The target was an SH3 domain-containing protein from Streptomyces, possibly a single domain of it, with the sequence: MSVDRVEKVESTESTESTESSESAGTAAAVTTVAIDYYPVAPGVRLNVRSGPGTGYSVVKVLAEGVQVPIFCQTPGTSVSGPYGTSNIWDNIGGGQFVSDAYVHTGSDGYVASRCA

The starting design was a 75-residue minibinder of three helices: MNKNVLMMKKMTAAFRKKGTYQGWDGDDLYSIMREHLLHYERNATSPEDKKVAEELREIFEEFVEIYEEKKKAAS

Co-folded model of the target and the binder:
């Protein structure tokens, strides 16, 4: 079982400030040019990697609640996070990937086009 | 206002004021904004989407001016 996060922060308070379900506006399912931004899960800090898997180098760490763009998604290493276990990795631009298991998309599946 | 325009404006404003946005430095923001703009331009087919792409390009060009200005000041 792989886990892709830095050490746990004192991680309970930000959860209550979920004033918007970003996924609530789901009408863009057919074709969309808009890029949706999604927050990093409350209570965690999220590794950003140079590829879609825990074997790729960590290039930076994102704080809880940071809004990341999802340009495309691709399967990679399975990771367990607050939203369950997932093999989905989100391309957030600039060759940077994060595990979808730590991103609040409101879905347990793909929310953007596959990367290729 | 389009959510992508709002986000890119927010990033640019924070970068101008603080030199970062949510821990993302100028190089990160450049890469993200550039990829976002190109995605919009490649995929915009409706007049509405093309208008948004134009707005995003204007914001990106403003960001690039600030980015280059800060790089020259640091050299």
């Amino acid at each position: 079982m792989s886990v892709d996060r830095v050490e746990k922060v004192e991680s309970t308070e930000s959860t209550e400030s979920t004033e918007s379900s970003e996924s609530a506006g789901t009408a863009a399912a057919v074709t969309t040019v808009a890029i949706d931004y999604y927050p990093v899960a409350p209570g965690v800090r999220l590794n950003v990697r140079s590829g879609p898997g825990t074997g790729y180098s960590v290039v930076k760490v994102l704080a809880e609640g940071v809004q990341v763009p999802i340009f495309c998604q691709t399967p990679g290493t399975s990771v367990s996070g607050p939203y369950g276990t997932s093999n989905i990795w989100d391309n957030i631009g600039g060759g940077q990937f994060v595990s979808d298991a730590y991103v609040h998309t409101g879905s347990d599946g793909y929310v953007a086009s596959r990367c290729a | 206002m389009n959510k992508n325009v709002l986000m890119m404006k927010k990033m640019t404003a924070a970068f101008r004021k603080k030199g970062t946005y949510q821990g993302w430095d100028g190089d990160d923001l450049y890469s993200i904004m550039r990829e976002h703009l190109l995605h919009y331009e490649r995929n915009a087919t409706s007049p509405e989407d093309k208008k948004v792409a134009e707005e995003l390009r204007e914001i990106f060009e403003e960001f690039v001016e600030i980015y280059e200005e800060k790089k020259k000041a640091a050299s």

The site lay across several of the target's strands and their adjoining loops. From binder helix 1, K3 formed a salt bridge with target D36, N4 hydrogen-bonded to the backbone of target I35, and M7 and M11 rested on target Y37. The following loop set Q22 against target V66 and Q67, and W24 among target L62, P69 and I92. Helix 2 ran from target K60 past F71 to the V33–I35 loop. All structures and changes in binding described here were predicted, and none was measured. Each candidate was built from, and compared with, the best design so far, called the template.

For N4I with M11D, the model expected binding to hold about level. Isoleucine gave up the hydrogen bond to target I35 and leaned on target A34, while aspartate lost methionine's contact with target Y37. Binder Q22 also let go of target V66 and Q67, as binder W24 reached V66. The new nonpolar contacts may have offset the losses. The template stayed as it was.

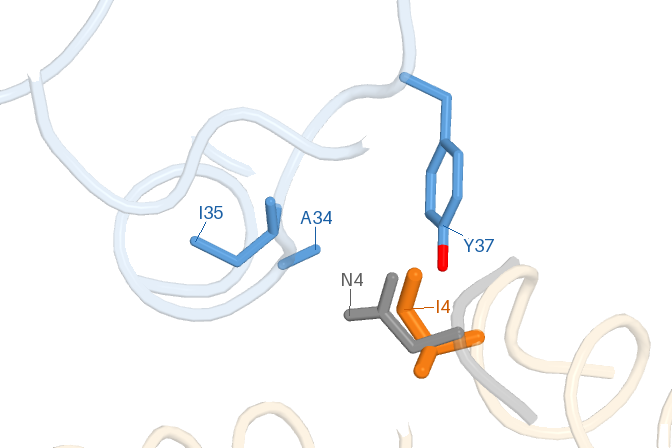
N4I beside target A34, I35 and Y37, with the old side chain in gray, the new one in orange and target residues in blue. Throughout, dashed lines are the polar contacts of just the one model drawn; the text counts only contacts that most of the models share.

With H39I and K72R applied, predicted binding was greatly enhanced. Binder H39 had lain against target I35 and hydrogen-bonded to the backbone of target V33, whereas isoleucine met the ring of target F71. A branched hydrocarbon can cover an aromatic surface without burying polar atoms, which plausibly explained the gain. Binder position 72 had no steady contact before or after, so H39I was the likelier cause, though it was never tested alone. Both substitutions entered the template.

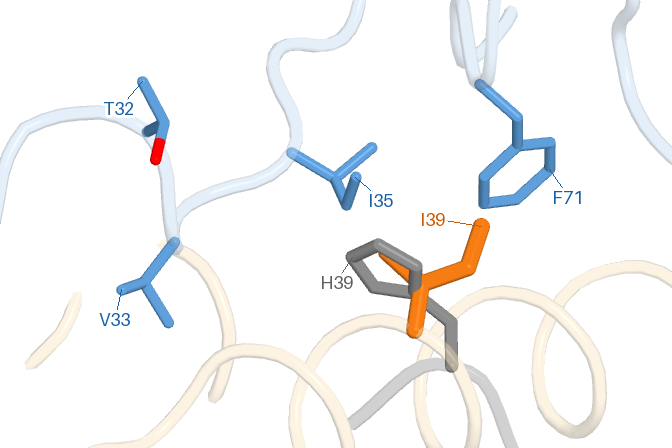
H39I with target T32, V33, I35 and F71.

Summed up briefly, the prediction for A44M was far worse. Alanine and methionine at this binder loop position both merely grazed target V33. Farther off, binder W24 exchanged target V66 for K60, and binder W24 and D28 both gained hydrogen bonds to target Q96. These contacts did not explain so large a loss, and A44 was retained.

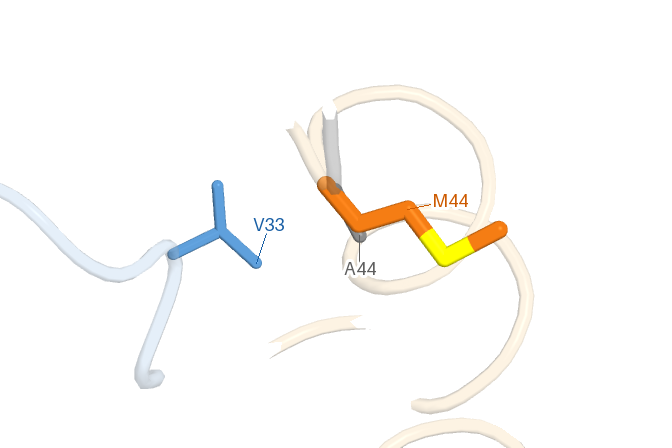
A44M near target V33.

In silico, the affinity of the candidate carrying M7F and Y40L declined sharply relative to the template. Binder M7 had covered target Y37, and binder Y40 had covered target V33 and A34. The altered binder could not be placed on the target with confidence, so its contacts were unknown and neither substitution could be singled out. Both were dropped.

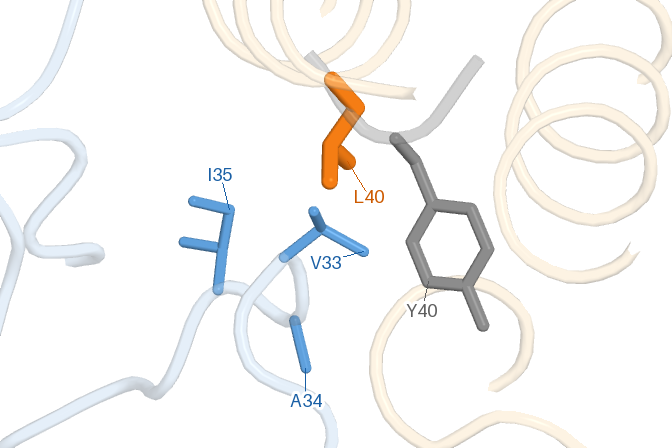
Y40L with target V33, A34 and I35.

Under H36T, interaction with the target was predicted to be strongly favoured. The histidine on helix 2 had touched target I35, Y37 and F71 and hydrogen-bonded to Y37, while threonine kept only I35. Elsewhere, binder N4 shifted from target A34 to I35, binder D28 gained a hydrogen bond to target Q96, and binder E35 settled against target G93, although binder N43 left target V33. The smaller side chain may have let the surrounding interface seat better, repaying the contacts it surrendered. This candidate became the template.

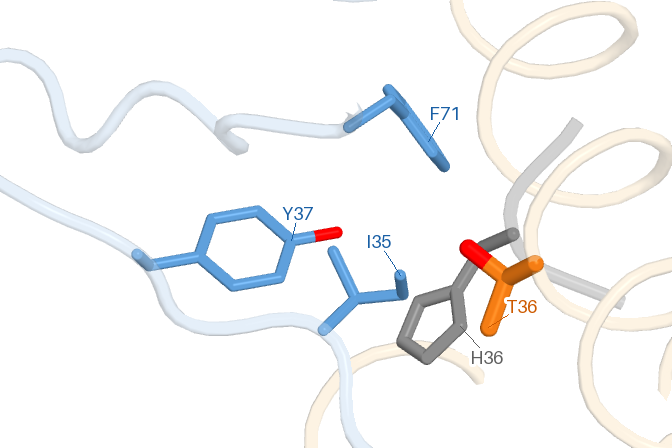
H36T with target I35, Y37 and F71.

M7L with I32V yielded a binder expected to grip far less firmly than the template. Leucine still met target Y37, and valine kept target P69 while adding F71. Binder E35, however, lost its contact with target G93 and its hydrogen bond to the backbone of target G94. Even conservative substitutions might thus have disturbed the seating of helix 2, though their shares in the loss were unresolved. Neither was kept.

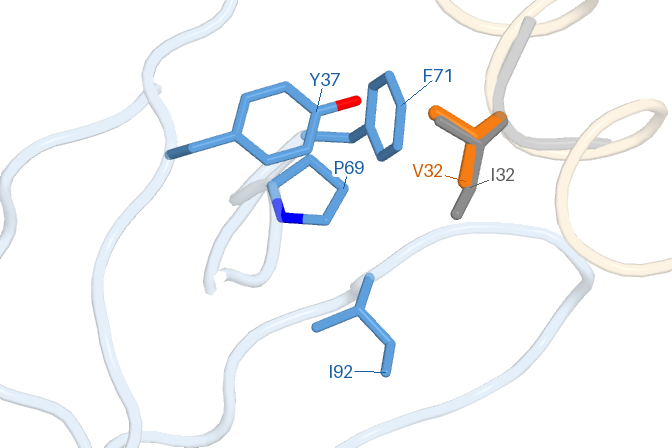
I32V with target Y37, P69, F71 and I92.

For N43E, the model expected little change in binding. Both the amide and the acid only brushed target V33. Binder Y40 and D49 gained hydrogen bonds to that valine's backbone, while Y40 left target A34. A charge at the rim of an interface can remain hydrated, which may explain the tolerance. The template was unchanged.

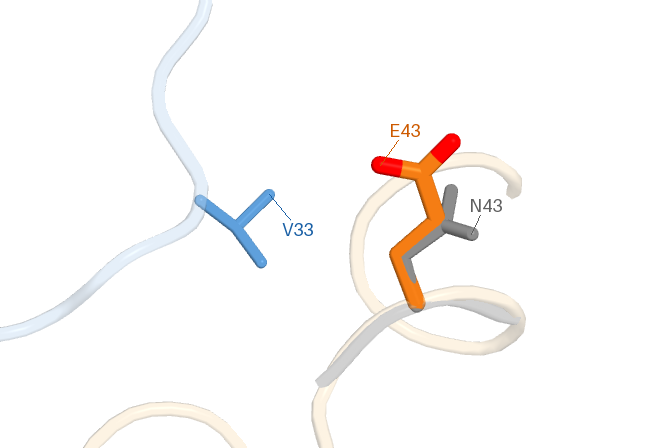
N43E near target V33, with the old binder laid onto the new pose.

With I32A applied, computed binding was reduced. Alanine touched target F71 in place of P69, and binder E35 again lost its hold on target G93 and G94. Since that loss accompanied both shortenings of binder residue 32, the full isoleucine probably helped to position E35, one helical turn away. I32 stayed.

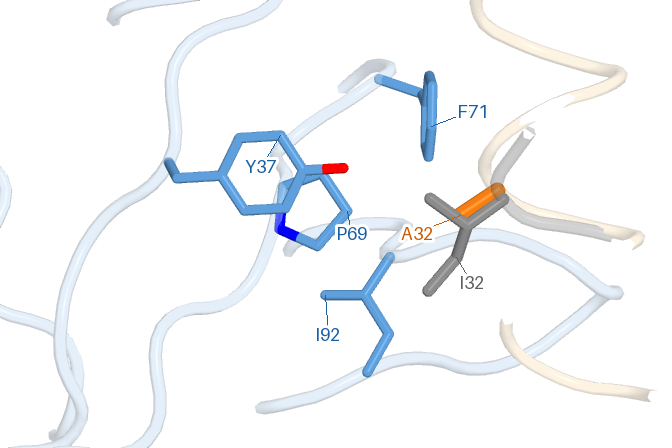
I32A with target Y37, P69, F71 and I92.

In a word, the predicted effect of W24F with E35Y was neutral. In the binder's loop, phenylalanine kept target L62 and V66 but lost tryptophan's reach to V68 and I92. Tyrosine preserved glutamate's contacts with target F71 and G93 without the hydrogen bond to G94, and binder I32 picked up target F71. The result could have reflected either two harmless changes or two opposing ones, and the template stood.

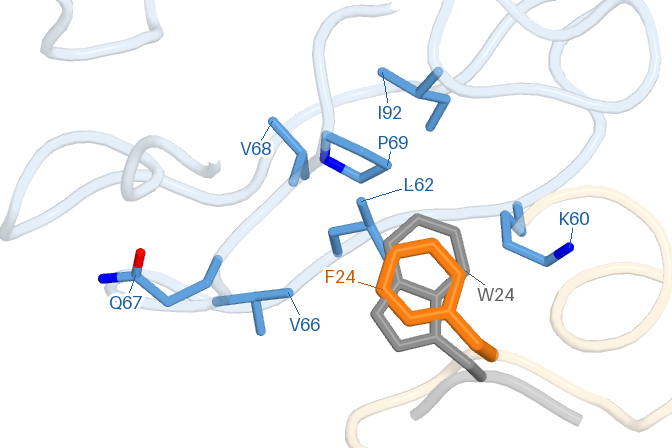
W24F with target K60, L62, V66, Q67, V68, P69 and I92.

In silico, K3A with N4S lowered affinity far below that of the template. Alanine removed the salt bridge to target D36, and serine kept the backbone hydrogen bond to target I35 without asparagine's packing there. Binder I32 and T36 also left target P69 and I35, respectively. A new hydrogen bond from binder Y40 to the target I35 backbone apparently could not make up for the lost ion pair and looser packing. The candidate was set aside.

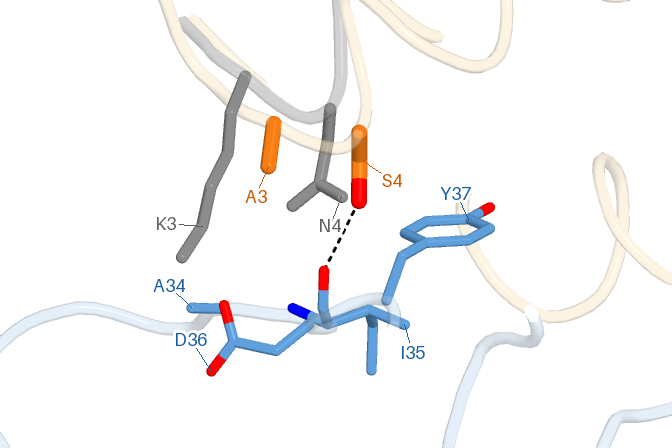
N4S and K3A with target A34, I35, D36 and Y37.

Under K3R and Y40F, the modelled interaction was essentially unaffected. Arginine maintained the salt bridge with target D36, and phenylalanine covered target V33 and A34 as tyrosine had. This suggested that the useful features were a positive charge and an aromatic ring, with the hydroxyl dispensable. The template kept K3 and Y40.

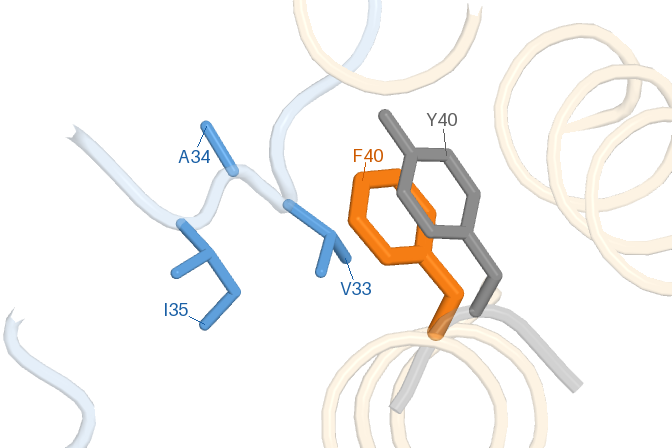
Y40F with target V33, A34 and I35.

Q22M with E35R gave a binder predicted to hold the target less firmly. Methionine traded glutamine's hydrogen bond to the backbone of target Q67 for contact with target V66. Arginine stayed on target F71 and bonded to target N91, but abandoned G93 and G94. The new contacts seemingly did not repay the lost bonds to the target's backbone, and neither substitution was adopted.

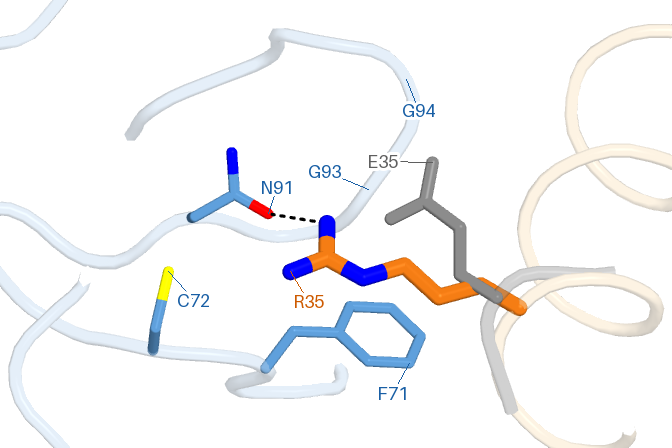
E35R with target F71, C72, N91, G93 and G94.

For I32M with E35Y, the model expected binding to fall. Methionine reached target Y37 as well as P69. Tyrosine lay across target F71, G93 and G94 without glutamate's hydrogen bond, although binder S31 gained one to the G94 backbone. The broader contact did not account for the decline, but replacing a branched side chain with a flexible one may have carried a cost in ordering. The template was retained.

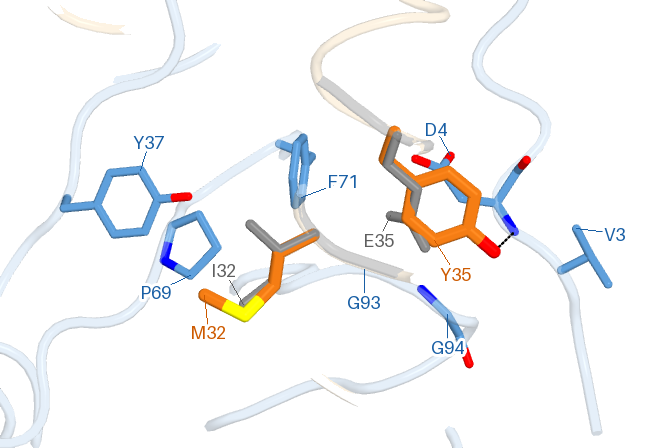
E35Y and I32M with target residues including Y37, P69, F71, G93 and G94, the old binder laid onto the new pose.

With K3G and M7F applied, predicted binding was greatly reduced. Glycine forfeited the salt bridge to target D36, while phenylalanine kept target Y37 and added Q67. The lost charge, glycine's weak helix propensity and the rigid ring could each have contributed. Every candidate that replaced binder M7 had fared much worse, but always alongside another substitution. This pair was discarded.

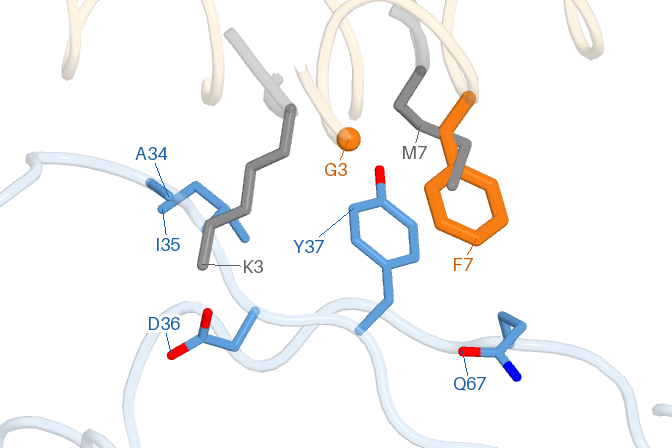
M7F and K3G with target A34, I35, D36, Y37 and Q67.

In a word, the forecast for K3Q with E35M was worse. Glutamine found no lasting partner in place of target D36. Methionine retained target F71 but lost G93 and the hydrogen bond to G94. Both side chains were long but uncharged, which suggested that reach alone could not replace the polar interactions at one or both positions. Neither was carried forward.

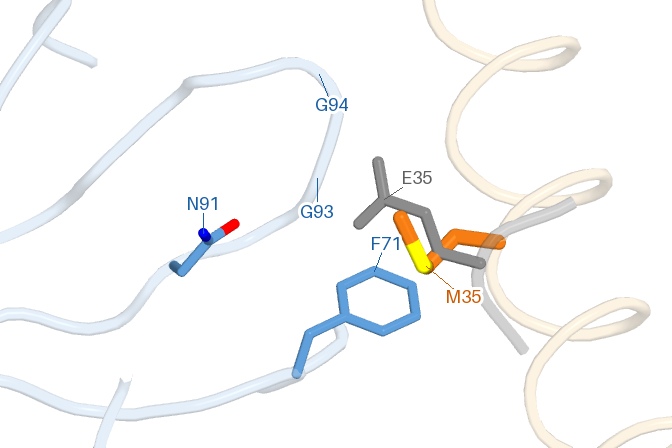
E35M with target F71, N91, G93 and G94.

In silico, the affinity of the D28N and I32M candidate declined relative to the template. Asparagine reduced the salt bridge with target K60 to a hydrogen bond and lost the bond to target Q96. Methionine still touched target P69, but binder E35 once more came away from target G93 and G94. Weaker charge pairing and a displaced helix 2 were both plausible causes. The template stood.

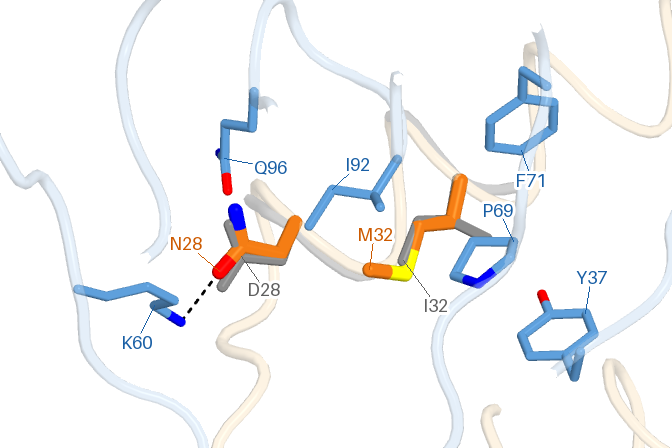
I32M and D28N with target Y37, K60, P69, F71, I92 and Q96.

Under N4K, interaction was predicted to be strongly disfavoured. Asparagine had fitted against target I35 and bonded to its backbone, whereas the lysine candidate had no reliable bound arrangement. Because isoleucine had been tolerated here alongside M11D, the lost hydrogen bond alone seemed an insufficient explanation. Lysine's length or charge may have been the obstacle, and N4 was kept.

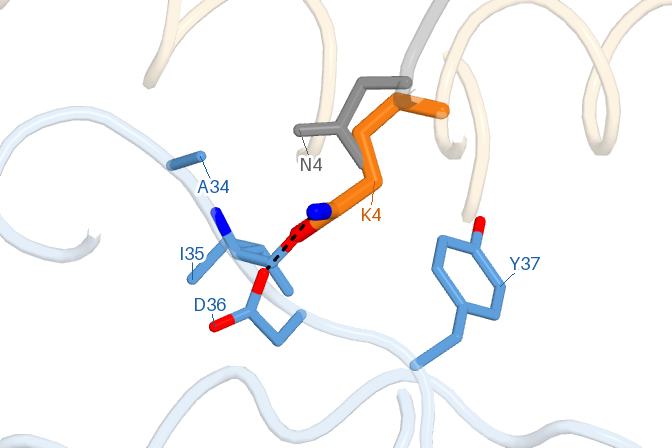
N4K with target A34, I35, D36 and Y37.

W24F with V52A yielded a binder expected to grip more firmly than the template. Phenylalanine again kept target L62 and V66 while giving up V68 and I92, and binder position 52, on helix 3, had no steady target contact in either form. The contacts did not explain the gain. Since W24F had been neutral beside E35Y, either that tyrosine had masked a benefit or V52A helped indirectly through the binder's fold. Both substitutions were kept.

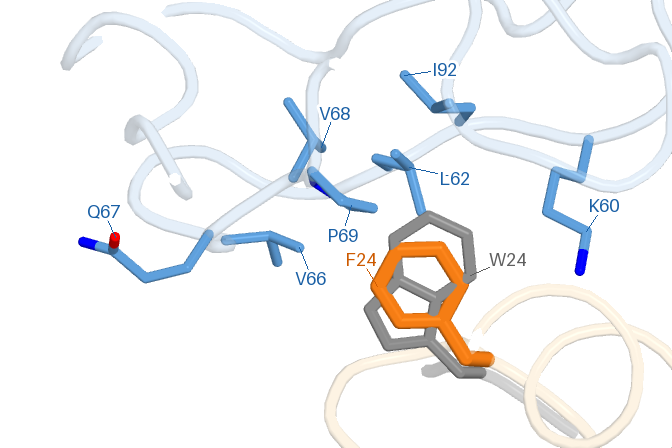
W24F with target K60, L62, V66, Q67, V68, P69 and I92.

That candidate was the best overall, with a confidently modelled interface and predicted binding far better than at the start. It carried W24F, H36T, H39I, V52A and K72R: MNKNVLMMKKMTAAFRKKGTYQGFDGDDLYSIMRETLLIYERNATSPEDKKAAEELREIFEEFVEIYEEKKRAAS

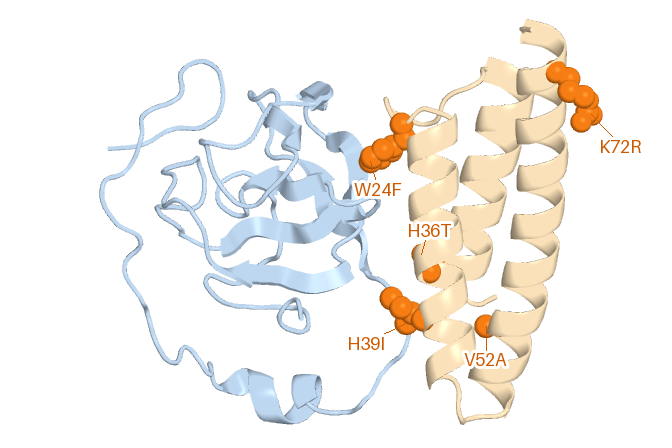
The whole final complex, with the target in pale blue, the binder in pale orange and side chains that differ from the start as orange spheres.

The predictions favoured a binder with compact side chains over the target's nonpolar I35, P69 and F71. The largest gains came with replacing the histidines of helix 2, by threonine at 36 and, alongside K72R, by isoleucine at 39. Binder position 32 did best as isoleucine, since every candidate with a shorter or more flexible residue there lost ground. Around this centre, the favoured designs had methionine at 7 against target Y37, an aromatic ring at 24 against target L62 and V66, and another at 40 against target V33 and A34. Phenylalanine appeared sufficient for either ring.

The predictions also favoured matched polar partners: lysine or arginine at binder position 3 for target D36, aspartate at 28 for target K60 and Q96, and binder N4, Q22 and E35 for the target backbone at I35, Q67 and G94, respectively. Most of these preferences were inferred from paired substitutions and were correspondingly less certain. The changes to avoid were lysine at binder position 4, methionine at 44, a shortened side chain at 32 and, most likely, the loss of either salt bridge.